A minibinder against shikimate kinase

This site on shikimate kinase from Actinomycetota poses a mixed chemical problem. An alanine-rich helix offers a shallow nonpolar surface, a loop presents aromatic rings, and methionines lie among charged and polar groups that are costly to bury without partners. The binder is a 70-residue helical miniprotein. All structures and changes in binding described here are predicted, and none is measured.

Target sequence: MREIPIVIVGLMGAGKSTVGRLVAEALGRVVRDSDADLEDRYGMTAAQIAAALGAEVLHERESEVLREALGRRPPEVIGAAASTVEDARARSALKSAFVVFLDGSPALLAERMRSSAHRPHFLPDLERMLTEQRERRLPYFQEVADLTADATRVPEEIAEEVLAAFRINQKPVR

Starting binder: MKITKEELYQIVLNLADEVQENGSTKEVDEGFKEAMRIYLEMKKNGEKFPKEVKKEIEDILDFYLKPRYT

Predicted structure:
């Protein structure tokens, strides 16, 4: 029961890595990130895989590394690639985990991505793209989530909320 | 490989400027993908970029392409 993985899903810019690290630290778990897994396994970043081999190959590999991470023991905290929820096999596998959806508006997420970039040149295009991605993926995020957390909140508060919900969700009701 | 490392760097900077000024288009999107393919081919062939140029090329290409595919 407390021996299940925690998976954080959401669009780019939502804070999955930061929240994941905080939750993993509090539980004494390994934190795992799909971008790192791809780079470790294939020697290429997600953008490189997509450009060289295509988006379909990238998405297949993202789903594969998530499903493999879900099987690791002791259980980990996993930041999943944003597109993974579109894959039905990934959604089925997520049923064995405690899933957190970090939800933020496309405008907020685009601004966070711009603020973290060395050259913040792409703001209007990012917001439109994130809006389209959110419209397509929101039903899937809602389908898999055990908890939806507000990405506008301070990461430490989000992590506390995740931990509290994780403990409650794991206790059986008599 | 028809272009030099310096020409690739200028192409990447021009693509970033174009997106900032006019937003993304199909032509710009294909330009970013082609620039990444050229960069990867140069890297595969052992070409070396100055550290700061390499980081800037990778940051610009990744910032554009990664959100579109993930």
């Amino acid at each position: 029961m407390r021996e299940i993985p925690i998976v954080i899903v959401g669009l780019m810019g939502a804070g999955k890595s930061t929240v994941g690290r905080l939750v993993a630290e509090a539980l004494g778990r390994v934190v795992r990130d799909s971008d790192a897994d791809l780079e470790d396994r294939y020697g290429m970043t997600a953008a490189q895989i997509a450009a060289a081999l295509g988006a379909e190959v990238l998405h297949e590999r993202e789903s594969e590394v998530l499903r493999e991470a879900l099987g690791r023991r002791p259980p980990e905290v996993i930041g999943a690639a944003a597109s993974t929820v579109e894959d039905a096999r990934a959604r089925s596998a997520l049923k064995s985990a405690f899933v957190v959806f970090l939800d933020g508006s496309p405008a907020l997420l685009a601004e966070r991505m711009r603020s973290s970039a060395h050259r913040p040149h792409f703001l209007p295009d990012l917001e439109r793209m994130l809006t389209e991605q959110r419209e397509r993926r929101l039903p899937y995020f809602q389908e898999v989530a055990d908890l939806t957390a507000d990405a506008t909140r301070v990461p430490e508060e989000i992590a506390e909320e995740v931990l509290a919900a994780f403990r409650i969700n794991q206790k059986p009701v008599r | 490989m028809k272009i030099t490392k310096e020409e690739l760097y200028q192409i990447v900077l021009n693509l970033a400027d174009e997106v900032q000024e006019n937003g993304s288009t199909k032509e710009v999107d294909e330009g970013f993908k082609e620039a990444m393919r050229i960069y990867l081919e140069m890297k595969k062939n052992g070409e070396k970029f100055p550290k700061e140029v390499k980081k800037e090329i990778e940051d610009i290409l990744d910032f554009y392409l990664k959100p579109r595919y993930t």

Each step mutates the parent sequence, meaning the best binder so far, and is judged against it.

Step 1 changes Asp59 to Asn, Asp62 to Leu and Tyr69 to Asn, and predicted affinity is far lower. All three lie in binder helix 3. In the parent sequence, Asp59 rests against target His118, and Asp62 grazes target Thr45 and Ala47. Tyr69 lies on target Ala50 and Ala55 and makes a backbone hydrogen bond to target His59. The variant cannot be placed reliably on the target, and the loss cannot be assigned to one mutation. None is kept.

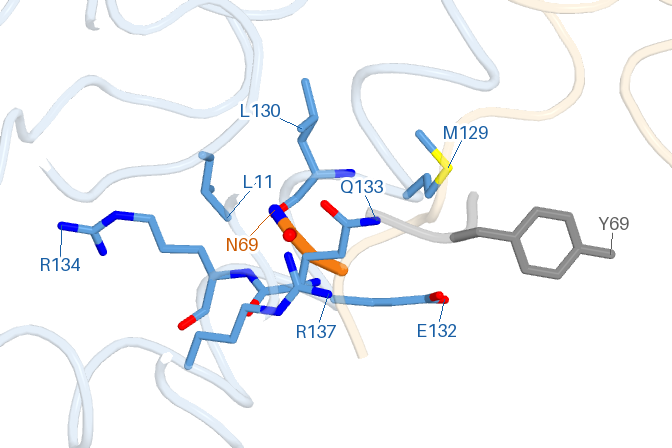
Tyr69 to Asn, overlaid on the parent pose, with the old side chain gray, the new one orange and target residues, including Met129, Gln133 and Arg137, blue. Each close-up shows one of several predicted models, with close polar atoms joined by dashes; only those that persist from model to model count as bonds in the text.

Step 2 changes Tyr69 to His alone, and the modelled interface is much less stable. No dependable binding mode remains. Histidine is aromatic but smaller and more polar than tyrosine, so it plausibly covers the methyl groups of target Ala50 and Ala55 less well. Tyr69 stays.

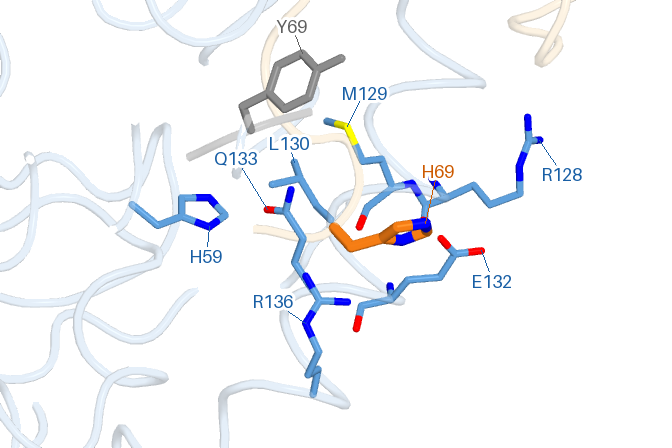
Tyr69 to His, overlaid on the parent pose, with target His59, Met129 and Gln133.

Step 3 combines Val19 to Ile, Asp59 to Ser and Tyr69 to Ile, giving what is predicted to be a much worse binder. Val19, in helix 1, touches target Phe122 in the parent sequence, while the variant's placement is too uncertain to assign contacts. A branched aliphatic group may be a poor substitute for the flat tyrosine ring, although the other mutations could contribute. The set is dropped.

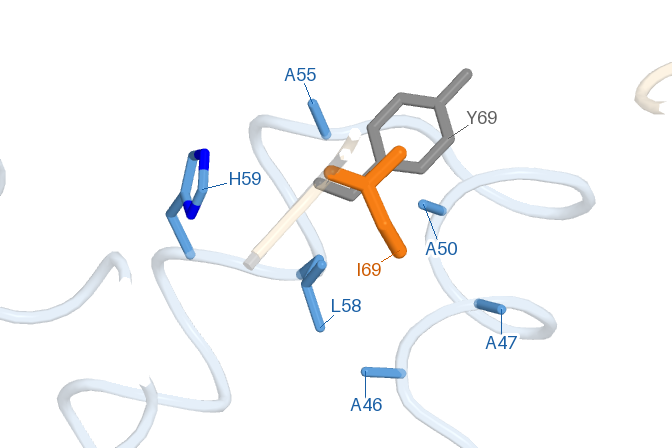
Tyr69 to Ile, with target Ala50, Ala55 and His59.

Step 4, with Val19 to Leu, Met36 to Asp and Leu65 to Phe, is expected to weaken binding greatly. Met36, in helix 2, originally covers target Ala47, Gln48 and Ala51, and Leu65, in helix 3, just reaches the same alanines. The variant finds no convincing position. A carboxylate on this largely nonpolar patch would shed water with little compensation, which is one possible cause among the three mutations. The parent sequence stands.

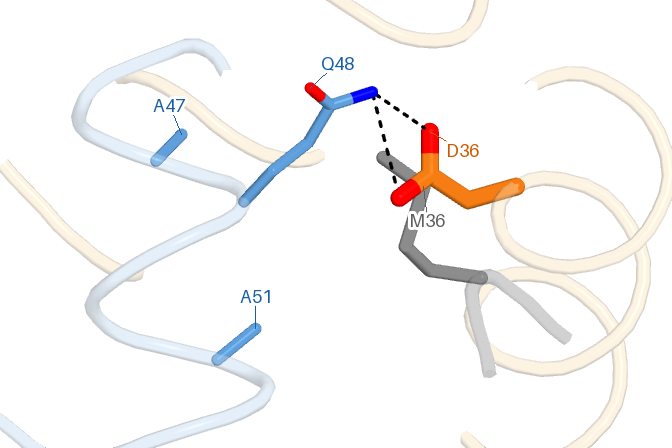
Met36 to Asp, with target Ala47, Gln48 and Ala51.

Step 5 pairs Ala16 to Gly with Glu34 to Leu and is computed to enhance affinity. Position 16, in helix 1, gives up its contact with target Phe122, and position 34, in helix 2, has no lasting target contact before or after. Elsewhere, binder Arg37 gains packing against target Ala51 and Ala52. Helix 2 may be seated more closely, but neither mutation is tested alone. Both enter the parent sequence.

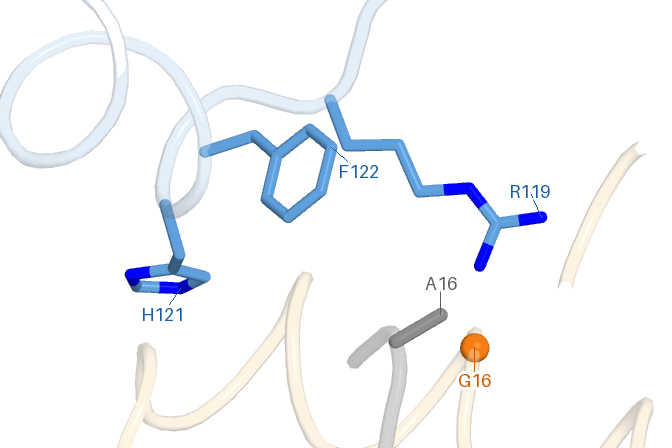
Ala16 to Gly, with target Arg119, His121 and Phe122.

Step 6 introduces Arg37 to Tyr, Tyr69 to Met and Thr70 to Tyr, and modelling suggests a large loss of affinity. In the parent sequence, Arg37 supplements its packing with a hydrogen bond to the backbone of target Ala51, and the terminal Thr70 bonds through its backbone to target Arg137. With these residues and Tyr69 replaced together, no trustworthy complex emerges and the effects cannot be separated. All three mutations are discarded.

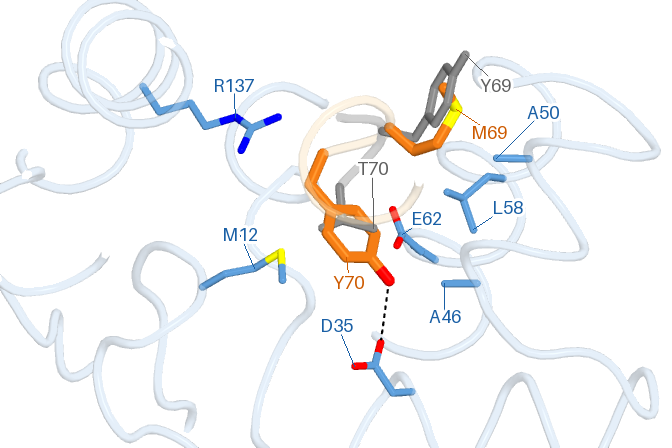
Thr70 to Tyr and Tyr69 to Met, with target Met12, Ala50, Glu62 and Arg137.

Step 7 changes Tyr64 to Met and Lys66 to Tyr, both in helix 3, and predicted affinity is lower. Met64 touches target Phe122, as Tyr64 does. Tyr66 keeps the contact with target Met12 and adds target Ala46, but replaces the salt bridge to target Asp35 with packing and a hydrogen bond. Binder Val19 and Phe63 also leave target Phe122 for Pro124 and Leu123 respectively, while binder Ile60 gains contact with that ring. Either the missing charge pair or this rearrangement could explain the decline. Neither mutation is kept.

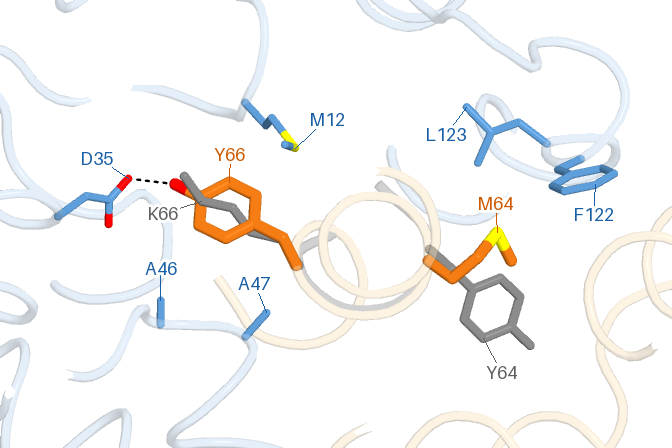
Lys66 to Tyr and Tyr64 to Met, with target Met12, Asp35 and Phe122.

Step 8 changes Gln20 to Glu in helix 1, and the modelled interface is about as stable as before. Glu20 retains the contact with target His121 and adds a salt bridge to target Arg119. The attraction may only just repay the cost of pulling both charges from water. The parent sequence keeps Gln20.

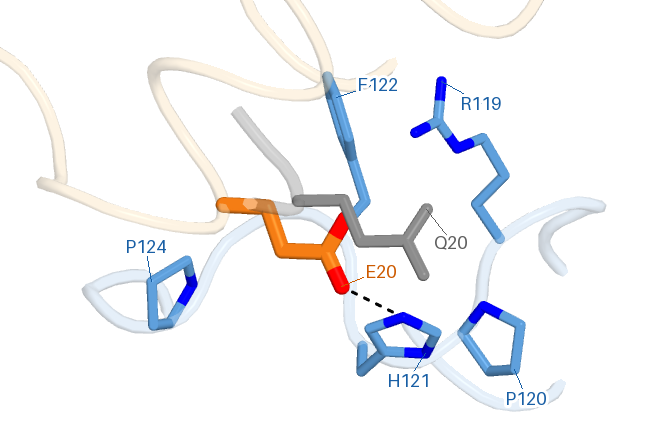
Gln20 to Glu, with target Arg119, His121 and Phe122.

Step 9 combines Met36 to Glu with Phe63 to Leu, and the prediction is a far poorer binder. Phe63, in helix 3, sits against target Met113 and Phe122 in the parent sequence, but the variant has no reliable bound geometry. As in step 4, an acid replaces the methionine facing the target's alanines. Leucine also offers less surface than phenylalanine, so either change may be responsible. Both are dropped.

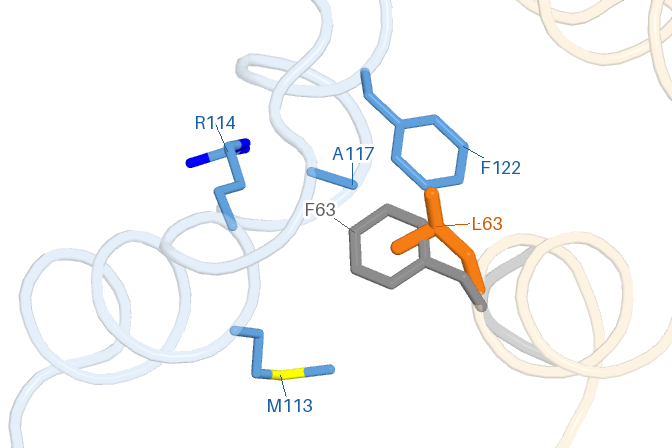
Phe63 to Leu, overlaid on the parent pose, with target Met113, Ala117 and Phe122.

Step 10, Thr70 to His, is expected to weaken binding sharply. His70 keeps the backbone hydrogen bond to target Arg137 and adds one to target Gln133. It also bonds to target Glu62 and touches target Met12 and Ala81. However, binder Arg37 loses its packing against target Ala51, and binder Leu65 loses target Ala47. Accommodating the ring may lever the binder away from the alanine-rich helix, outweighing the local gains. Thr70 stays.

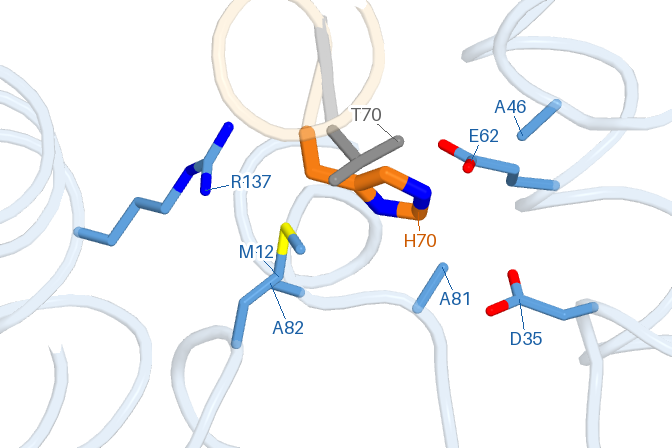
Thr70 to His, with target Met12, Glu62, Ala81 and Arg137.

Step 11, Arg37 to Pro, is computed to lower affinity greatly. Pro37 only brushes target Ala51, losing arginine's hydrogen bond and close packing, and binder Leu65 again parts from target Ala47. Proline cannot donate a hydrogen bond and may also distort helix 2. The mutation is rejected.

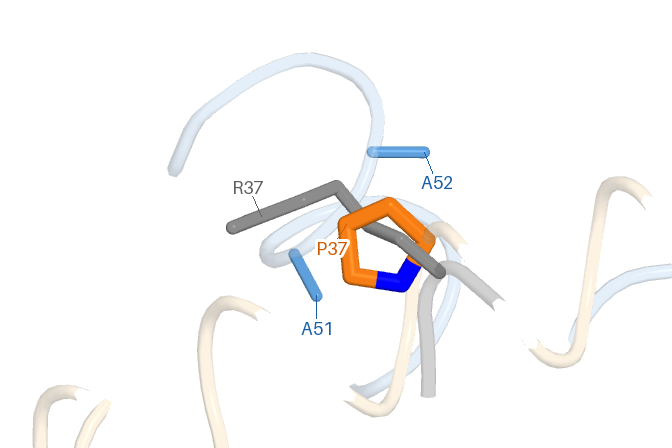
Arg37 to Pro, with target Ala51 and Ala52.

Step 12 makes Leu65 to Phe on its own, and in the model the binder loses much of its affinity. Leucine touches target Ala47, and phenylalanine reaches target Ala51 as well. Yet binder Arg37 loses both its hydrogen bond and its packing at Ala51, and binder Gln20 loses target His121. The larger ring seems to act as a wedge, and it may have contributed to the loss in step 4. Leu65 stays.

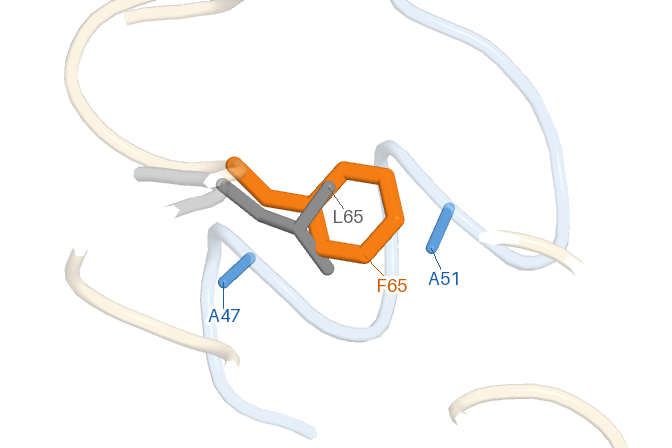
Leu65 to Phe, with target Ala47 and Ala51.

Step 13 changes Pro67 to Ala in helix 3, and predicted affinity is higher. Alanine preserves the backbone hydrogen bond to target Gln133, though in this model it lacks proline's packing against target Met12, Met113, Leu126 and Met129. Binder Tyr64 now reaches Met129. Restoring a backbone NH plausibly lets the end of the helix relax, which could matter more than the lost packing. Ala67 joins the parent sequence.

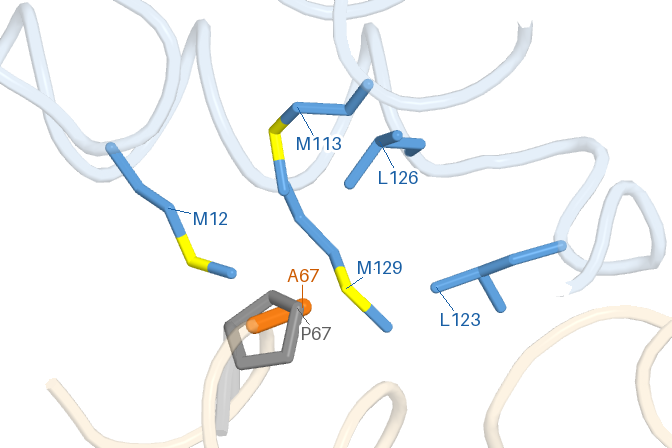
Pro67 to Ala, with target Met12, Met113, Leu126 and Met129.

Step 14 brings Ile3 to Val, Gly16 to Ala and Thr70 to Ser, and the modelled interface is more stable. Position 3, in a loop, has no persistent target contact with either residue. Ala16 recovers the contact with target Phe122, which hints that glycine need not have driven the gain in step 5. Ser70 keeps the backbone bond to target Arg137 and adds a hydrogen bond to target Glu62, reaching the same partner as histidine with much less bulk. No single mutation can be credited, and all three are carried forward.

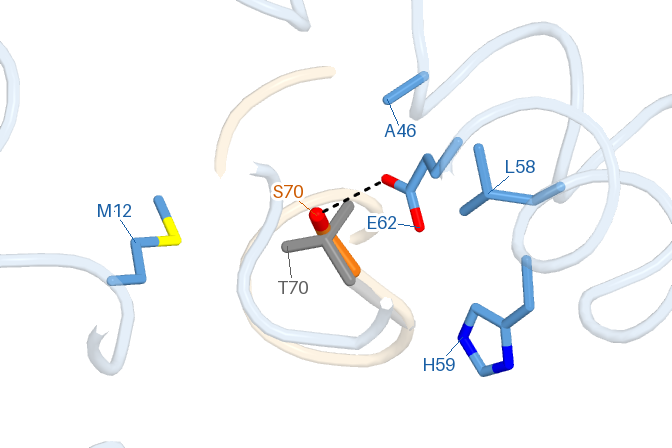
Thr70 to Ser, with target Met12, His59 and Glu62.

Step 15 pairs Met36 to Ile with Lys66 to Ile, yielding a much worse predicted binder. Ile36 still touches target Ala47, Gln48 and Ala51, and Ile66 still touches target Met12, but the salt bridge to target Asp35 is gone. Binder Lys33 loses its packing against target Ala51, as does binder Arg37 against Ala51 and Ala52. The lost charge echoes step 7, and branching at position 36 may also shift helix 2. Neither mutation is kept.

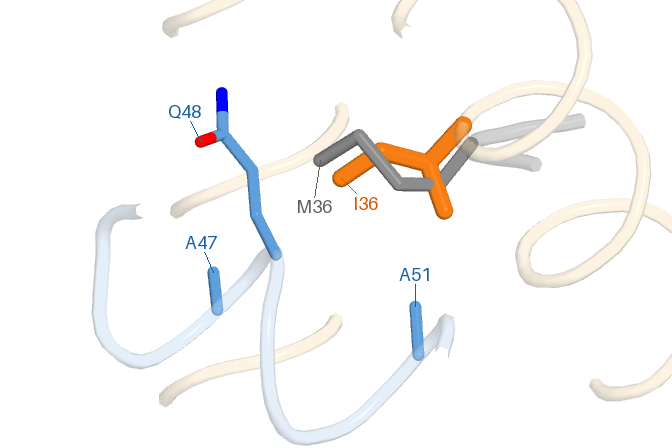
Met36 to Ile, with target Ala47, Gln48 and Ala51.

The best design comes from step 14. It differs from the start by Ile3 to Val, Glu34 to Leu, Pro67 to Ala and Thr70 to Ser, and is predicted to bind far better, with a confidently modelled interface.

Final binder: MKVTKEELYQIVLNLADEVQENGSTKEVDEGFKLAMRIYLEMKKNGEKFPKEVKKEIEDILDFYLKARYS

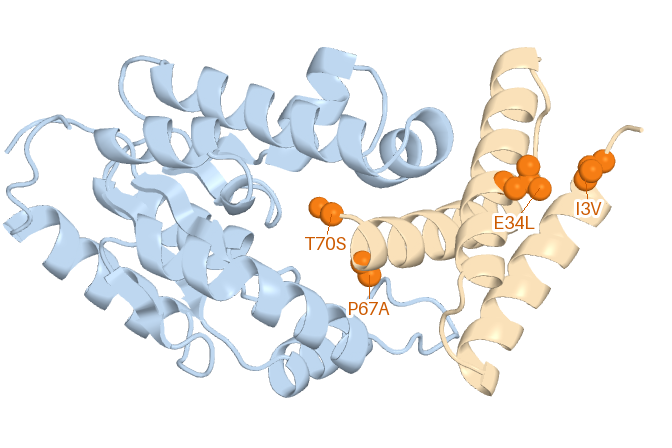
The final complex, with the target pale blue, the binder pale orange and side chains that differ from the start as orange spheres.

The predictions favor a binder that lies closely along the target's alanine-rich helix. Single mutations give the clearest support to binder Tyr69, a broad ring over target Ala50 and Ala55, to Arg37, a long hydrogen-bond donor reaching the backbone of target Ala51, and to Leu65, a moderate aliphatic group beside target Ala47. Combined mutations suggest, less firmly, a flexible nonpolar Met36 and a positive Lys66 opposite target Asp35. Target Phe122 is surrounded by binder Ala16, Val19, Gln20, Ile60, Phe63 and Tyr64, a mostly nonpolar set whose individual needs are less well resolved.

Near the binder's end, the models prefer alanine to proline at 67 and a small hydroxyl side chain at 70, with backbone bonds to target Gln133 and Arg137. They disfavor proline at 37, histidine at 69, rings at 65 or 70 and probably acids at 36. Added local contacts bring no predicted benefit when they cost the binder its fit around target Ala51.